The starting design is a 114-residue nanobody directed at a gas vesicle protein from Pseudomonas, whose sequence here may cover just one domain. All structures and binding effects below are predicted by computer; none is measured in a laboratory.

Target: MVWHGRQTDWLLQRLVQLVNNTELEFGITLTVDAGLISGQLISGKHYFKTMAEAFGGGSADETQEIRDAFKSLWLDEDEGGSPPVQFIHLKNARFFIGGQLEPHGVLWRGTIASVTGFNLGELVA

Starting nanobody: QVQLQESGGGLVQAGGSLRLSCAASGSITSDNIMGWYRQAPGKQREFVAISLQNLRLYAGSVKGRFTISRDNAKNTVYLQMNSLEPEDTAVYYCNVLKGGEDYWGQGTQVTVSA

Modelled complex:
């Protein structure tokens, strides 16, 4: 009998746990279904803070409600210290598709389970 | 199974330096995370530094003062600690992640006097 449960790279999980529990970030390239994605590995907390800041450029009440919603999400992400991490976050993420690296980086969130391989360092053009 | 033995701890005055060593039994490669953590009395164990391939990462509190290095021929990881401060006082633990399992040394005491 062959167990076909979801396989997760324990080394990548540890690296994600590390950035989630510290202020660290570093370059990484992930192999995913669409191809390669290259960027800086960041914490979930950093990801949601950056999203909140992107929507919170002003002090309008509507902008503050969006900021507060994202802040709530980052607090939830930070509280679960026991279960294995399931998500991975990049900043300045760029897909490499068809021999070309996308010209602009974005924030990116995915599941660790959807990563089929990785290497340290960002792709360079 | 990996067994880890730390050495190099001791008492040093503020501003001084120490070099910690951690010898590992068994086969450790550059694809294994090796690192250092520390625990002061009454506090949680905290990350200090890790080494994985060419990646070297440090806690912000040891910024530019500590350097992690490895000697693969000796199966040993080092922590060079410069410009030591009293708040660096802790038990320092060597850690290796191999095969999804964490291995820890017994710890070595570092005490930095004012």
């Amino acid at each position: 009998m062959v167990w076909h449960g979801r396989q997760t790279d324990w080394l990548l999980q540890r690296l994600v746990q590390l950035v989630n529990n510290t202020e660290l970030e570093f370059g990484i390239t992930l192999t995913v279904d669409a191809g390669l994605i290259s960027g800086q590995l960041i914490s979930g907390k950093h990801y949601f803070k950056t999203m909140a800041e992107a929507f919170g450029g002003g002090s309008a009440d509507e902008t503050q409600e969006i900021r507060d919603a994202f802040k709530s999400l980052w607090l939830d992400e930070d509280e679960g210290g026991s279960p294995p991490v399931q998500f991975i976050h990049l900043k300045n993420a760029r897909f490499f598709i068809g021999g070309q690296l996308e010209p602009h980086g974005v924030l990116w969130r995915g599941t660790i389970a959807s990563v089929t391989g990785f290497n340290l360092g960002e792709l360079v053009a | 199974q990996v067994q880890l033995q730390e050495s190099g701890g001791g008492l040093v005055q503020a501003g001084g330096s120490l070099r910690l060593s951690c010898a590992a039994s068994g086969s450790i490669t550059s694809d294994n995370i090796m690192g250092w953590y520390r625990q002061a009395p009454g506090k949680q164990r905290e990350f200090v530094a890790i080494s994985l391939q060419n990646l070297r990462l440090y806690a912000g509190s040891v910024k530019g003062r500590f350097t992690i290095s490895r000697d693969n021929a000796k199966n040993t990881v080092y922590l060079q600690m410069n410009s030591l401060e009293p708040e660096d006082t802790a038990v320092y633990y060597c850690n290796v992640l191999k095969g999804g399992e964490d291995y820890w040394g017994q710890g070595t005491q570092v005490t930095v006097s004012a």

Numbering runs sequentially along each chain, not by an antibody scheme. The site combines target residues in helices (W10, L11, R14, L15, L18), loops (T22, L24) and strands (F26, L120). The binder covers it mostly with hydrophobic side chains from CDR2, helped by I33 in CDR1, F47 in the framework and L97 in CDR3. Binder D102 forms a salt bridge with target R14.

Each mutant is built from, and compared with, the incumbent, meaning the best design so far.

## Mutant 1: positions 33 and 100

Binder I33 rests against target L11, while G100 in CDR3 only grazes target W10. What does I33→V/G100→F do?

Result: The mutant ranks far worse and is dropped. It cannot be placed on the target with confidence, so its contacts are uncertain. Valine may reach too short a distance, or phenylalanine may crowd the loop, but the two changes cannot be separated.

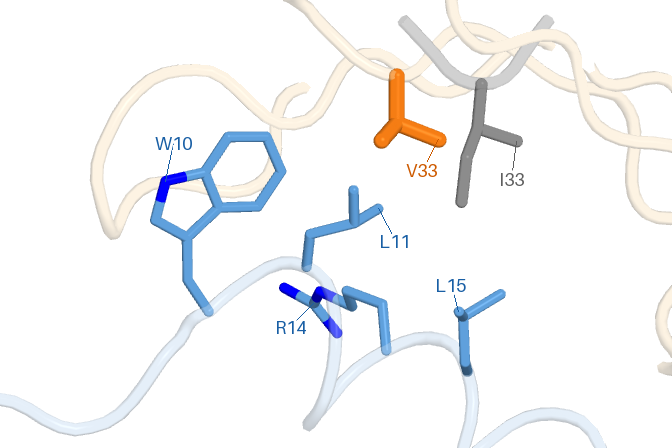
I33→V beside target W10, L11, R14 and L15, with the old side chain gray, the new one orange and target residues blue. Dashes in these pictures mark polar contacts in a single prediction; the description keeps to bonds found in a majority of the models.

## Mutant 2: position 97

Binder L97 lies against target W10 and R14. How does its isomer fare in L97→I?

Result: Predicted affinity is about the same, and leucine stays. Isoleucine touches the same residues, suggesting that the branch point matters little at this size.

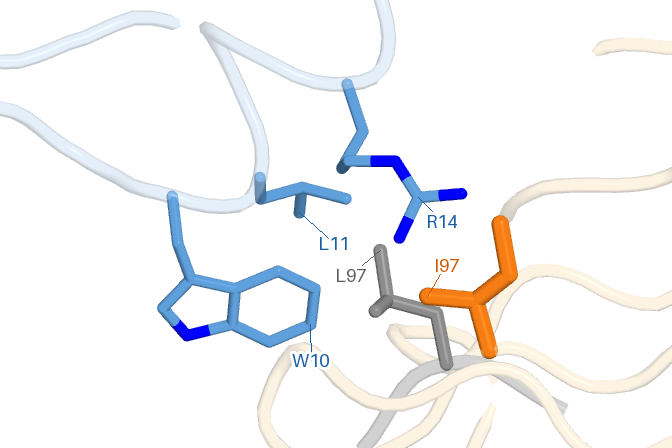
L97→I with target W10, L11 and R14.

## Mutant 3: position 55

In CDR2, binder L55 contacts target F26 and L120. What follows from L55→R?

Result: The modelled interaction gets much weaker, with no reliable binding arrangement, and the change is discarded. Both target neighbours are nonpolar, so arginine probably brings a charge to a place that cannot make up for the water it must shed.

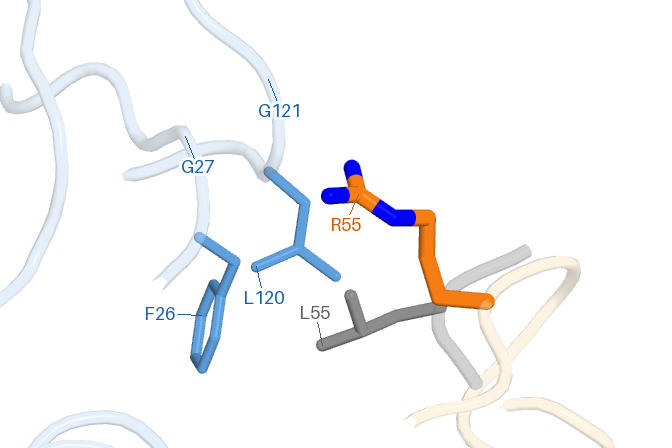
L55→R near target F26, G27, L120 and G121.

## Mutant 4: positions 52 and 95

Binder L52 meets target L11, L15 and L120, and N95, at the base of CDR3, brushes target R14. How does L52→M/N95→P compare?

Result: It ranks far below the incumbent, and its placement is uncertain. Methionine may fit the leucine cluster poorly, or proline, which lacks a backbone NH, may distort the base of the loop. Neither change is kept, and neither can be blamed individually.

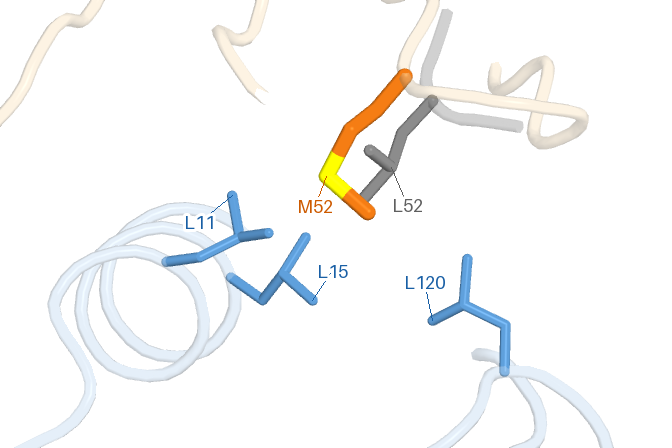
L52→M among target L11, L15 and L120.

## Mutant 5: position 33

Binder I33 still sits against target L11. What is the effect of I33→M?

Result: Predicted affinity is higher, and this mutant becomes the incumbent. The contact shifts from target L11 to R14. A plausible reason is that the longer, unbranched methionine can lie along arginine's side chain, whose hydrocarbon stem offers a useful packing surface.

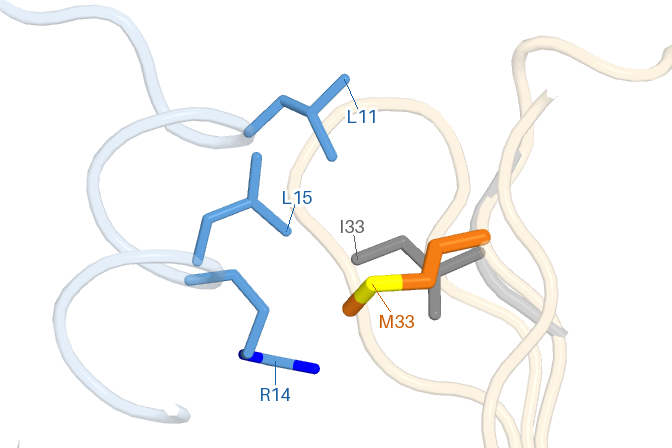
I33→M with target L11, R14 and L15.

## Mutant 6: position 101

Binder E101 in CDR3 has no lasting contact with the target. What happens when E101→R reverses its charge?

Result: The ranking hardly moves, so glutamate remains. Arginine finds no steady partner either, and this position probably faces solvent, where either charge is comfortable.

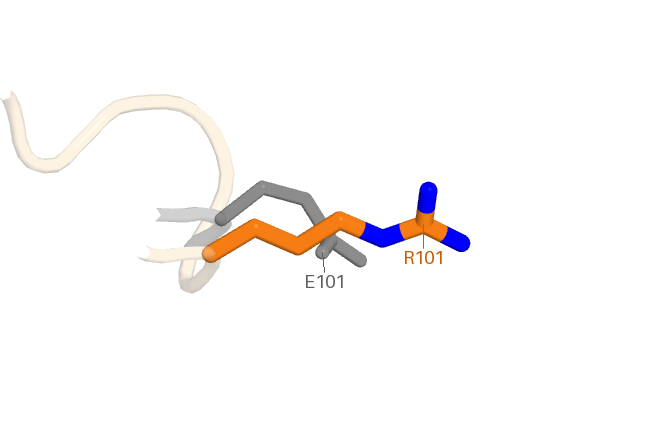
E101→R, with no target residue close enough to draw.

## Mutant 7: position 100

With no side chain, binder G100 makes only glancing contact with target W10. What does G100→V do?

Result: The modelled interaction gets weaker, and glycine is retained. Valine does settle against W10, so an added contact is no guarantee of a gain. Its branched side chain may cost the loop a favorable shape, although the contacts themselves do not explain the loss.

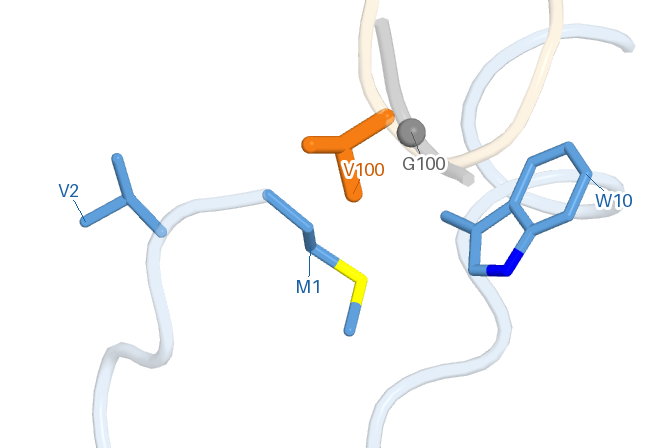
G100→V near target M1, V2 and W10.

## Mutant 8: position 57

Binder L57 in CDR2 leans on target L24 and F26. How does the polar replacement L57→Q fare?

Result: It ranks better, and Q57 joins M33 in the incumbent. Glutamine touches the same target residues, so the contacts offer no clear explanation. Perhaps this spot is partly exposed, letting glutamine's methylene groups cover the hydrophobic surface while its amide stays in water.

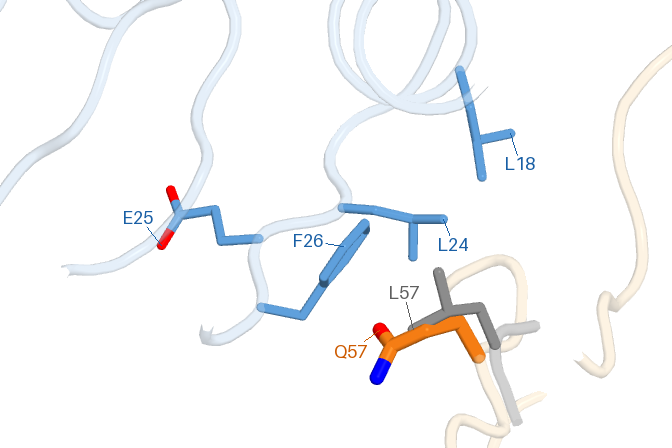
L57→Q beside target L18, L24, E25 and F26.

## Mutant 9: positions 57 and 100

Binder Q57 contacts target L24 and F26, and G100 skims target W10. What comes of Q57→E/G100→L?

Result: Predicted affinity is lower, and both changes are set aside. Glutamate keeps the L24 and F26 contacts, while leucine rests on W10. The new negative charge may be unwelcome near target E25, or leucine may hinder the loop as valine seems to. This pair cannot tell the possibilities apart.

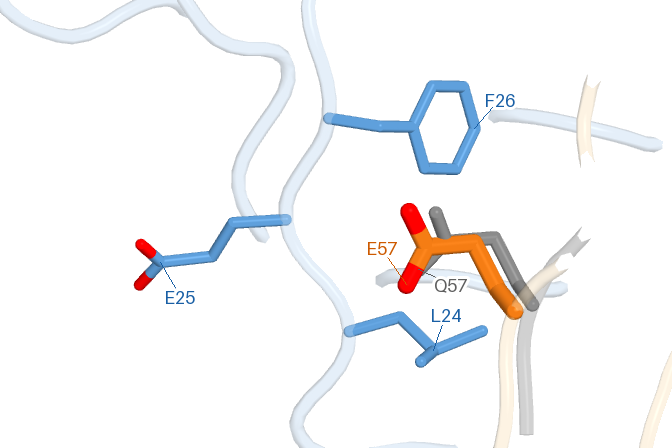
Q57→E with target L24, E25 and F26.

## Mutant 10: position 58

Binder Y58 has only a marginal contact with target L24. What does removing its hydroxyl with Y58→F do?

Result: The modelled interaction is essentially unchanged, and tyrosine stays. Phenylalanine is equally peripheral, which suggests that the hydroxyl contributes little to the interface.

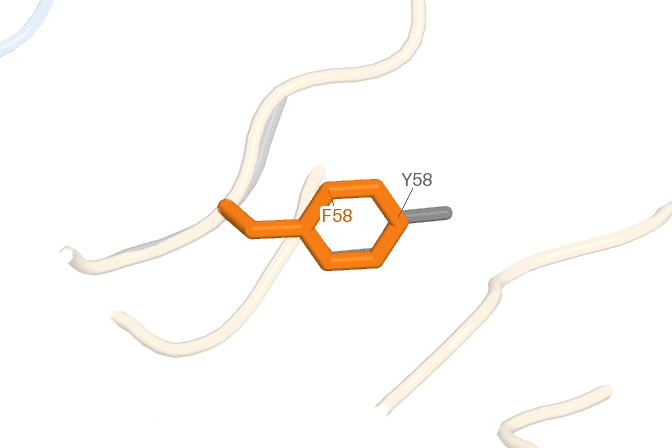
Y58→F, with no target residue within drawing range.

## Mutant 11: position 100

Binder G100 remains just within reach of target W10. How does G100→P, which restricts the backbone, compare?

Result: It ranks about level with the incumbent and is not adopted. Proline nestles against W10, and binder N95 gains a hydrogen bond to target R14, with no net benefit. Since proline is tolerated and valine is not, the loop's shape may matter more here than flexibility or added contact.

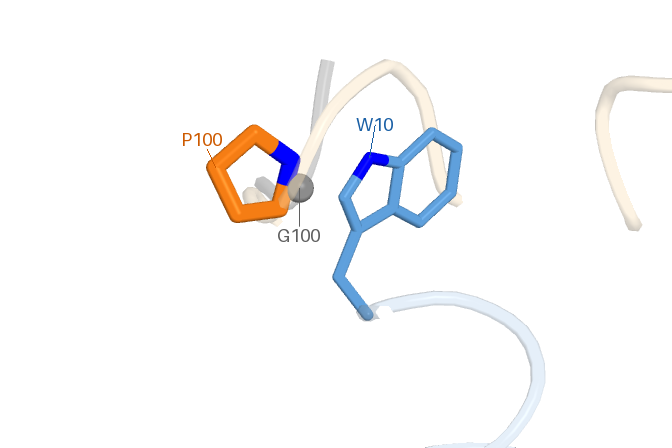
G100→P next to target W10.

## Mutant 12: positions 50 and 97

Binder I50 in CDR2 touches target L18, and L97 contacts target W10 and R14. What is the effect of I50→M/L97→F?

Result: The modelled interaction gets stronger, and both changes enter the incumbent. M50 stays on L18, while F97 reaches L11 as well as W10 and R14. Binder D102 now lies closely against R14 in addition to forming its salt bridge. A broad aromatic ring plausibly fills this part of the helical surface better than leucine, but the gain belongs to the pair.

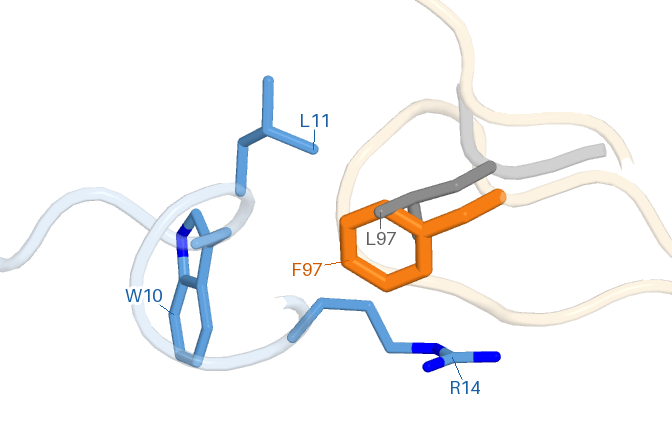
L97→F with target W10, L11 and R14.

## Mutant 13: position 57

Binder Q57 lies against target L24 and F26. What happens with the hydrophobic change Q57→I?

Result: The mutant ranks worse, so glutamine holds its place. Isoleucine touches the same residues, and again the contacts do not account for the difference. Glutamine now outranks both leucine and isoleucine, consistent with an interface edge that suits an unbranched stem and a neutral polar tip.

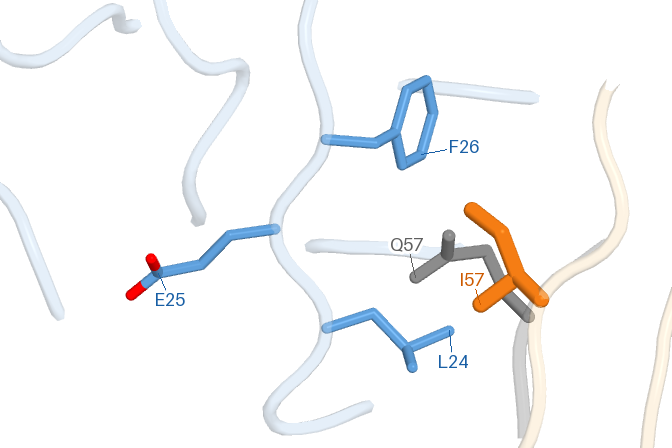
Q57→I beside target L24, E25 and F26.

## Mutant 14: position 102

Binder D102 sits against target R14 and pairs with its charge. How does the longer acid of D102→E fare?

Result: Predicted affinity shows no real change, and aspartate is kept. Glutamate preserves both the close contact and the salt bridge, probably because it and arginine are flexible enough to absorb the extra length.

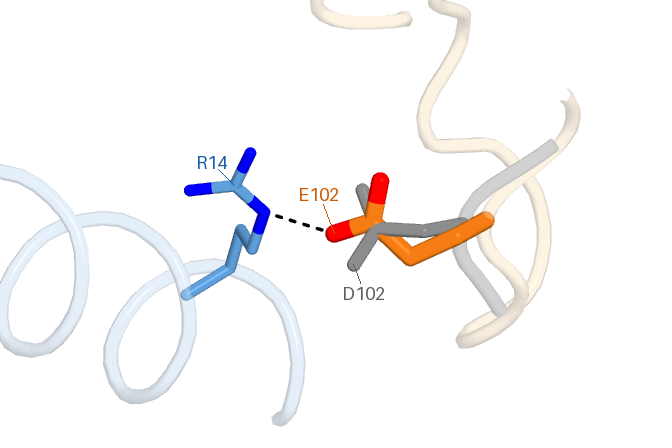
D102→E with target R14.

## Mutant 15: position 102

Binder D102 still supplies the salt bridge to target R14. What does the aromatic change D102→Y do?

Result: Predicted affinity is much lower, no dependable pose emerges, and the mutant is discarded. Tyrosine can stack with arginine in other settings, but it cannot form a salt bridge. Given that glutamate is tolerated, the lost charge is a likely cause, though the ring's bulk may contribute.

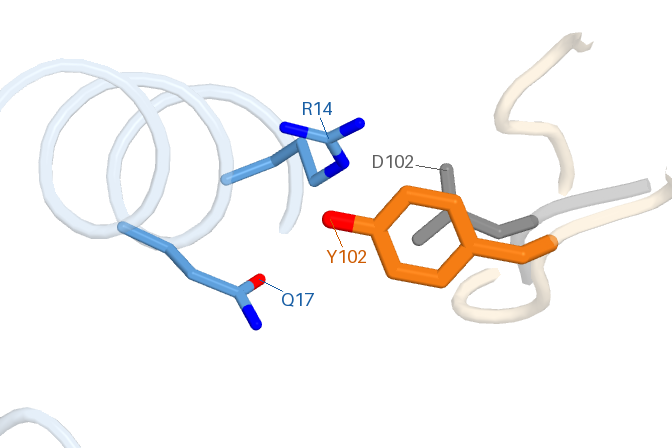
D102→Y near target R14 and Q17, with the mutant laid onto the incumbent's pose.

## Mutant 16: positions 52 and 102

Binder L52 contacts target L11, L15 and L120, while D102 pairs with target R14. What follows from L52→Y/D102→Q?

Result: The mutant ranks far worse and is not carried forward. It takes up a different pose, in which Y52 hydrogen-bonds to the backbone of target G121 and E122 and lies against E122 and L123. Q102 has no lasting target contact. Tyrosine may be too large for the leucine cluster, and glutamine lacks the charge to pair with R14; either could displace the binder.

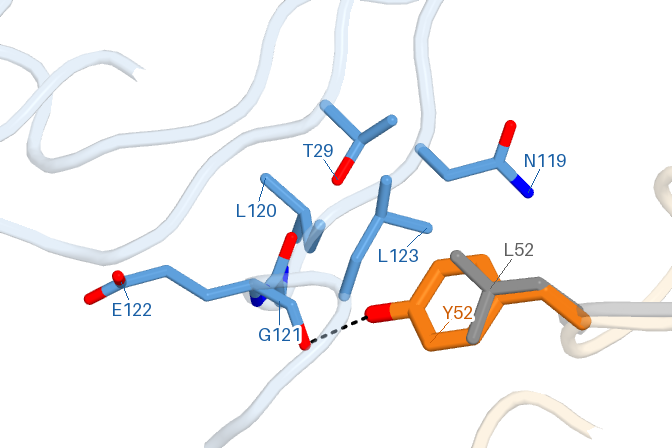
L52→Y with target T29 and N119 through L123, with the incumbent laid onto the mutant's pose.

## Mutant 17: positions 50 and 55

Binder M50 touches target L18, and L55 meets target F26 and L120. How does M50→V/L55→M compare?

Result: The modelled interaction is about as strong as before, and the incumbent stands. Both new side chains keep the same partners. These positions seem to accept some variation among nonpolar residues, although opposing effects could be cancelling.

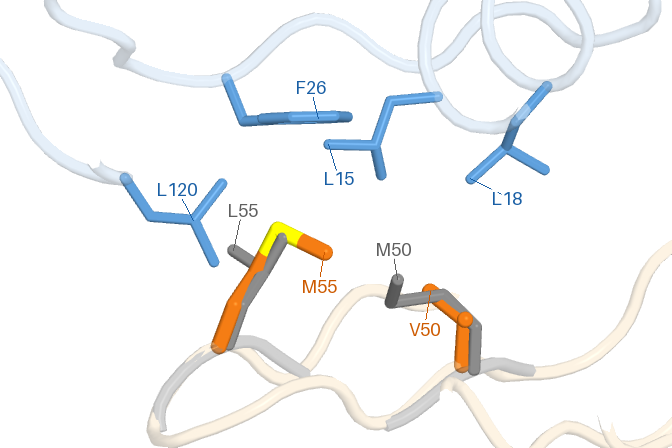
M50→V/L55→M with target L15, L18, F26 and L120.

## The final design

The best design overall is mutant 12, carrying I33→M/I50→M/L57→Q/L97→F. It ranks far better than the start, and its interface is predicted with confidence. That interface also includes a hydrogen bond from framework Y37 to target R14.

Final nanobody: QVQLQESGGGLVQAGGSLRLSCAASGSITSDNMMGWYRQAPGKQREFVAMSLQNLRQYAGSVKGRFTISRDNAKNTVYLQMNSLEPEDTAVYYCNVFKGGEDYWGQGTQVTVSA

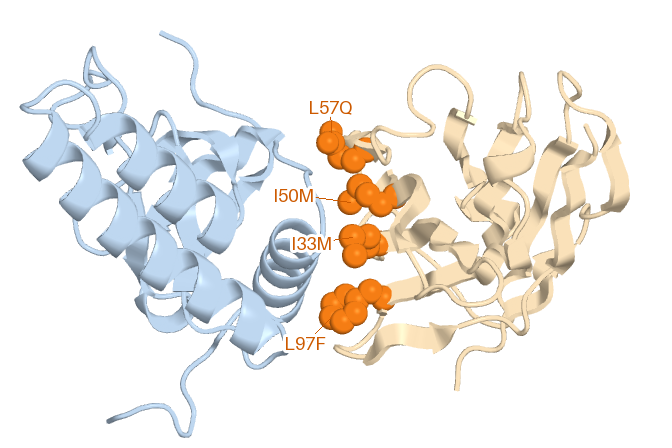
The whole final complex, with the target pale blue, the binder pale orange and side chains that differ from the start as orange spheres.

## What this target wants

The predictions favor surrounding target R14 with both packing and charge: methionine at binder position 33, an acid of either length at 102, and the hydrogen bond from Y37. Phenylalanine at 97, favored together with M50, spans R14 and the neighbouring W10 and L11.

Across the hydrophobic patch, they favor nonpolar binder side chains: leucine at 52 for target L11, L15 and L120, leucine or perhaps methionine at 55 for F26 and L120, and a moderately sized residue at 50 for L18. Binder F47, against L18, T22 and L24, and Q53, against L120, also contribute contacts but are never varied. At 57, neutral glutamine is preferred to leucine or isoleucine.

The predictions argue against arginine at binder position 55, giving up the acid at 102, and replacing G100 with valine or, less certainly, a larger hydrophobe. Changing L52 also looks risky, though it is only tested alongside other changes. The substitutions tried at the peripheral positions 58 and 101 make little predicted difference.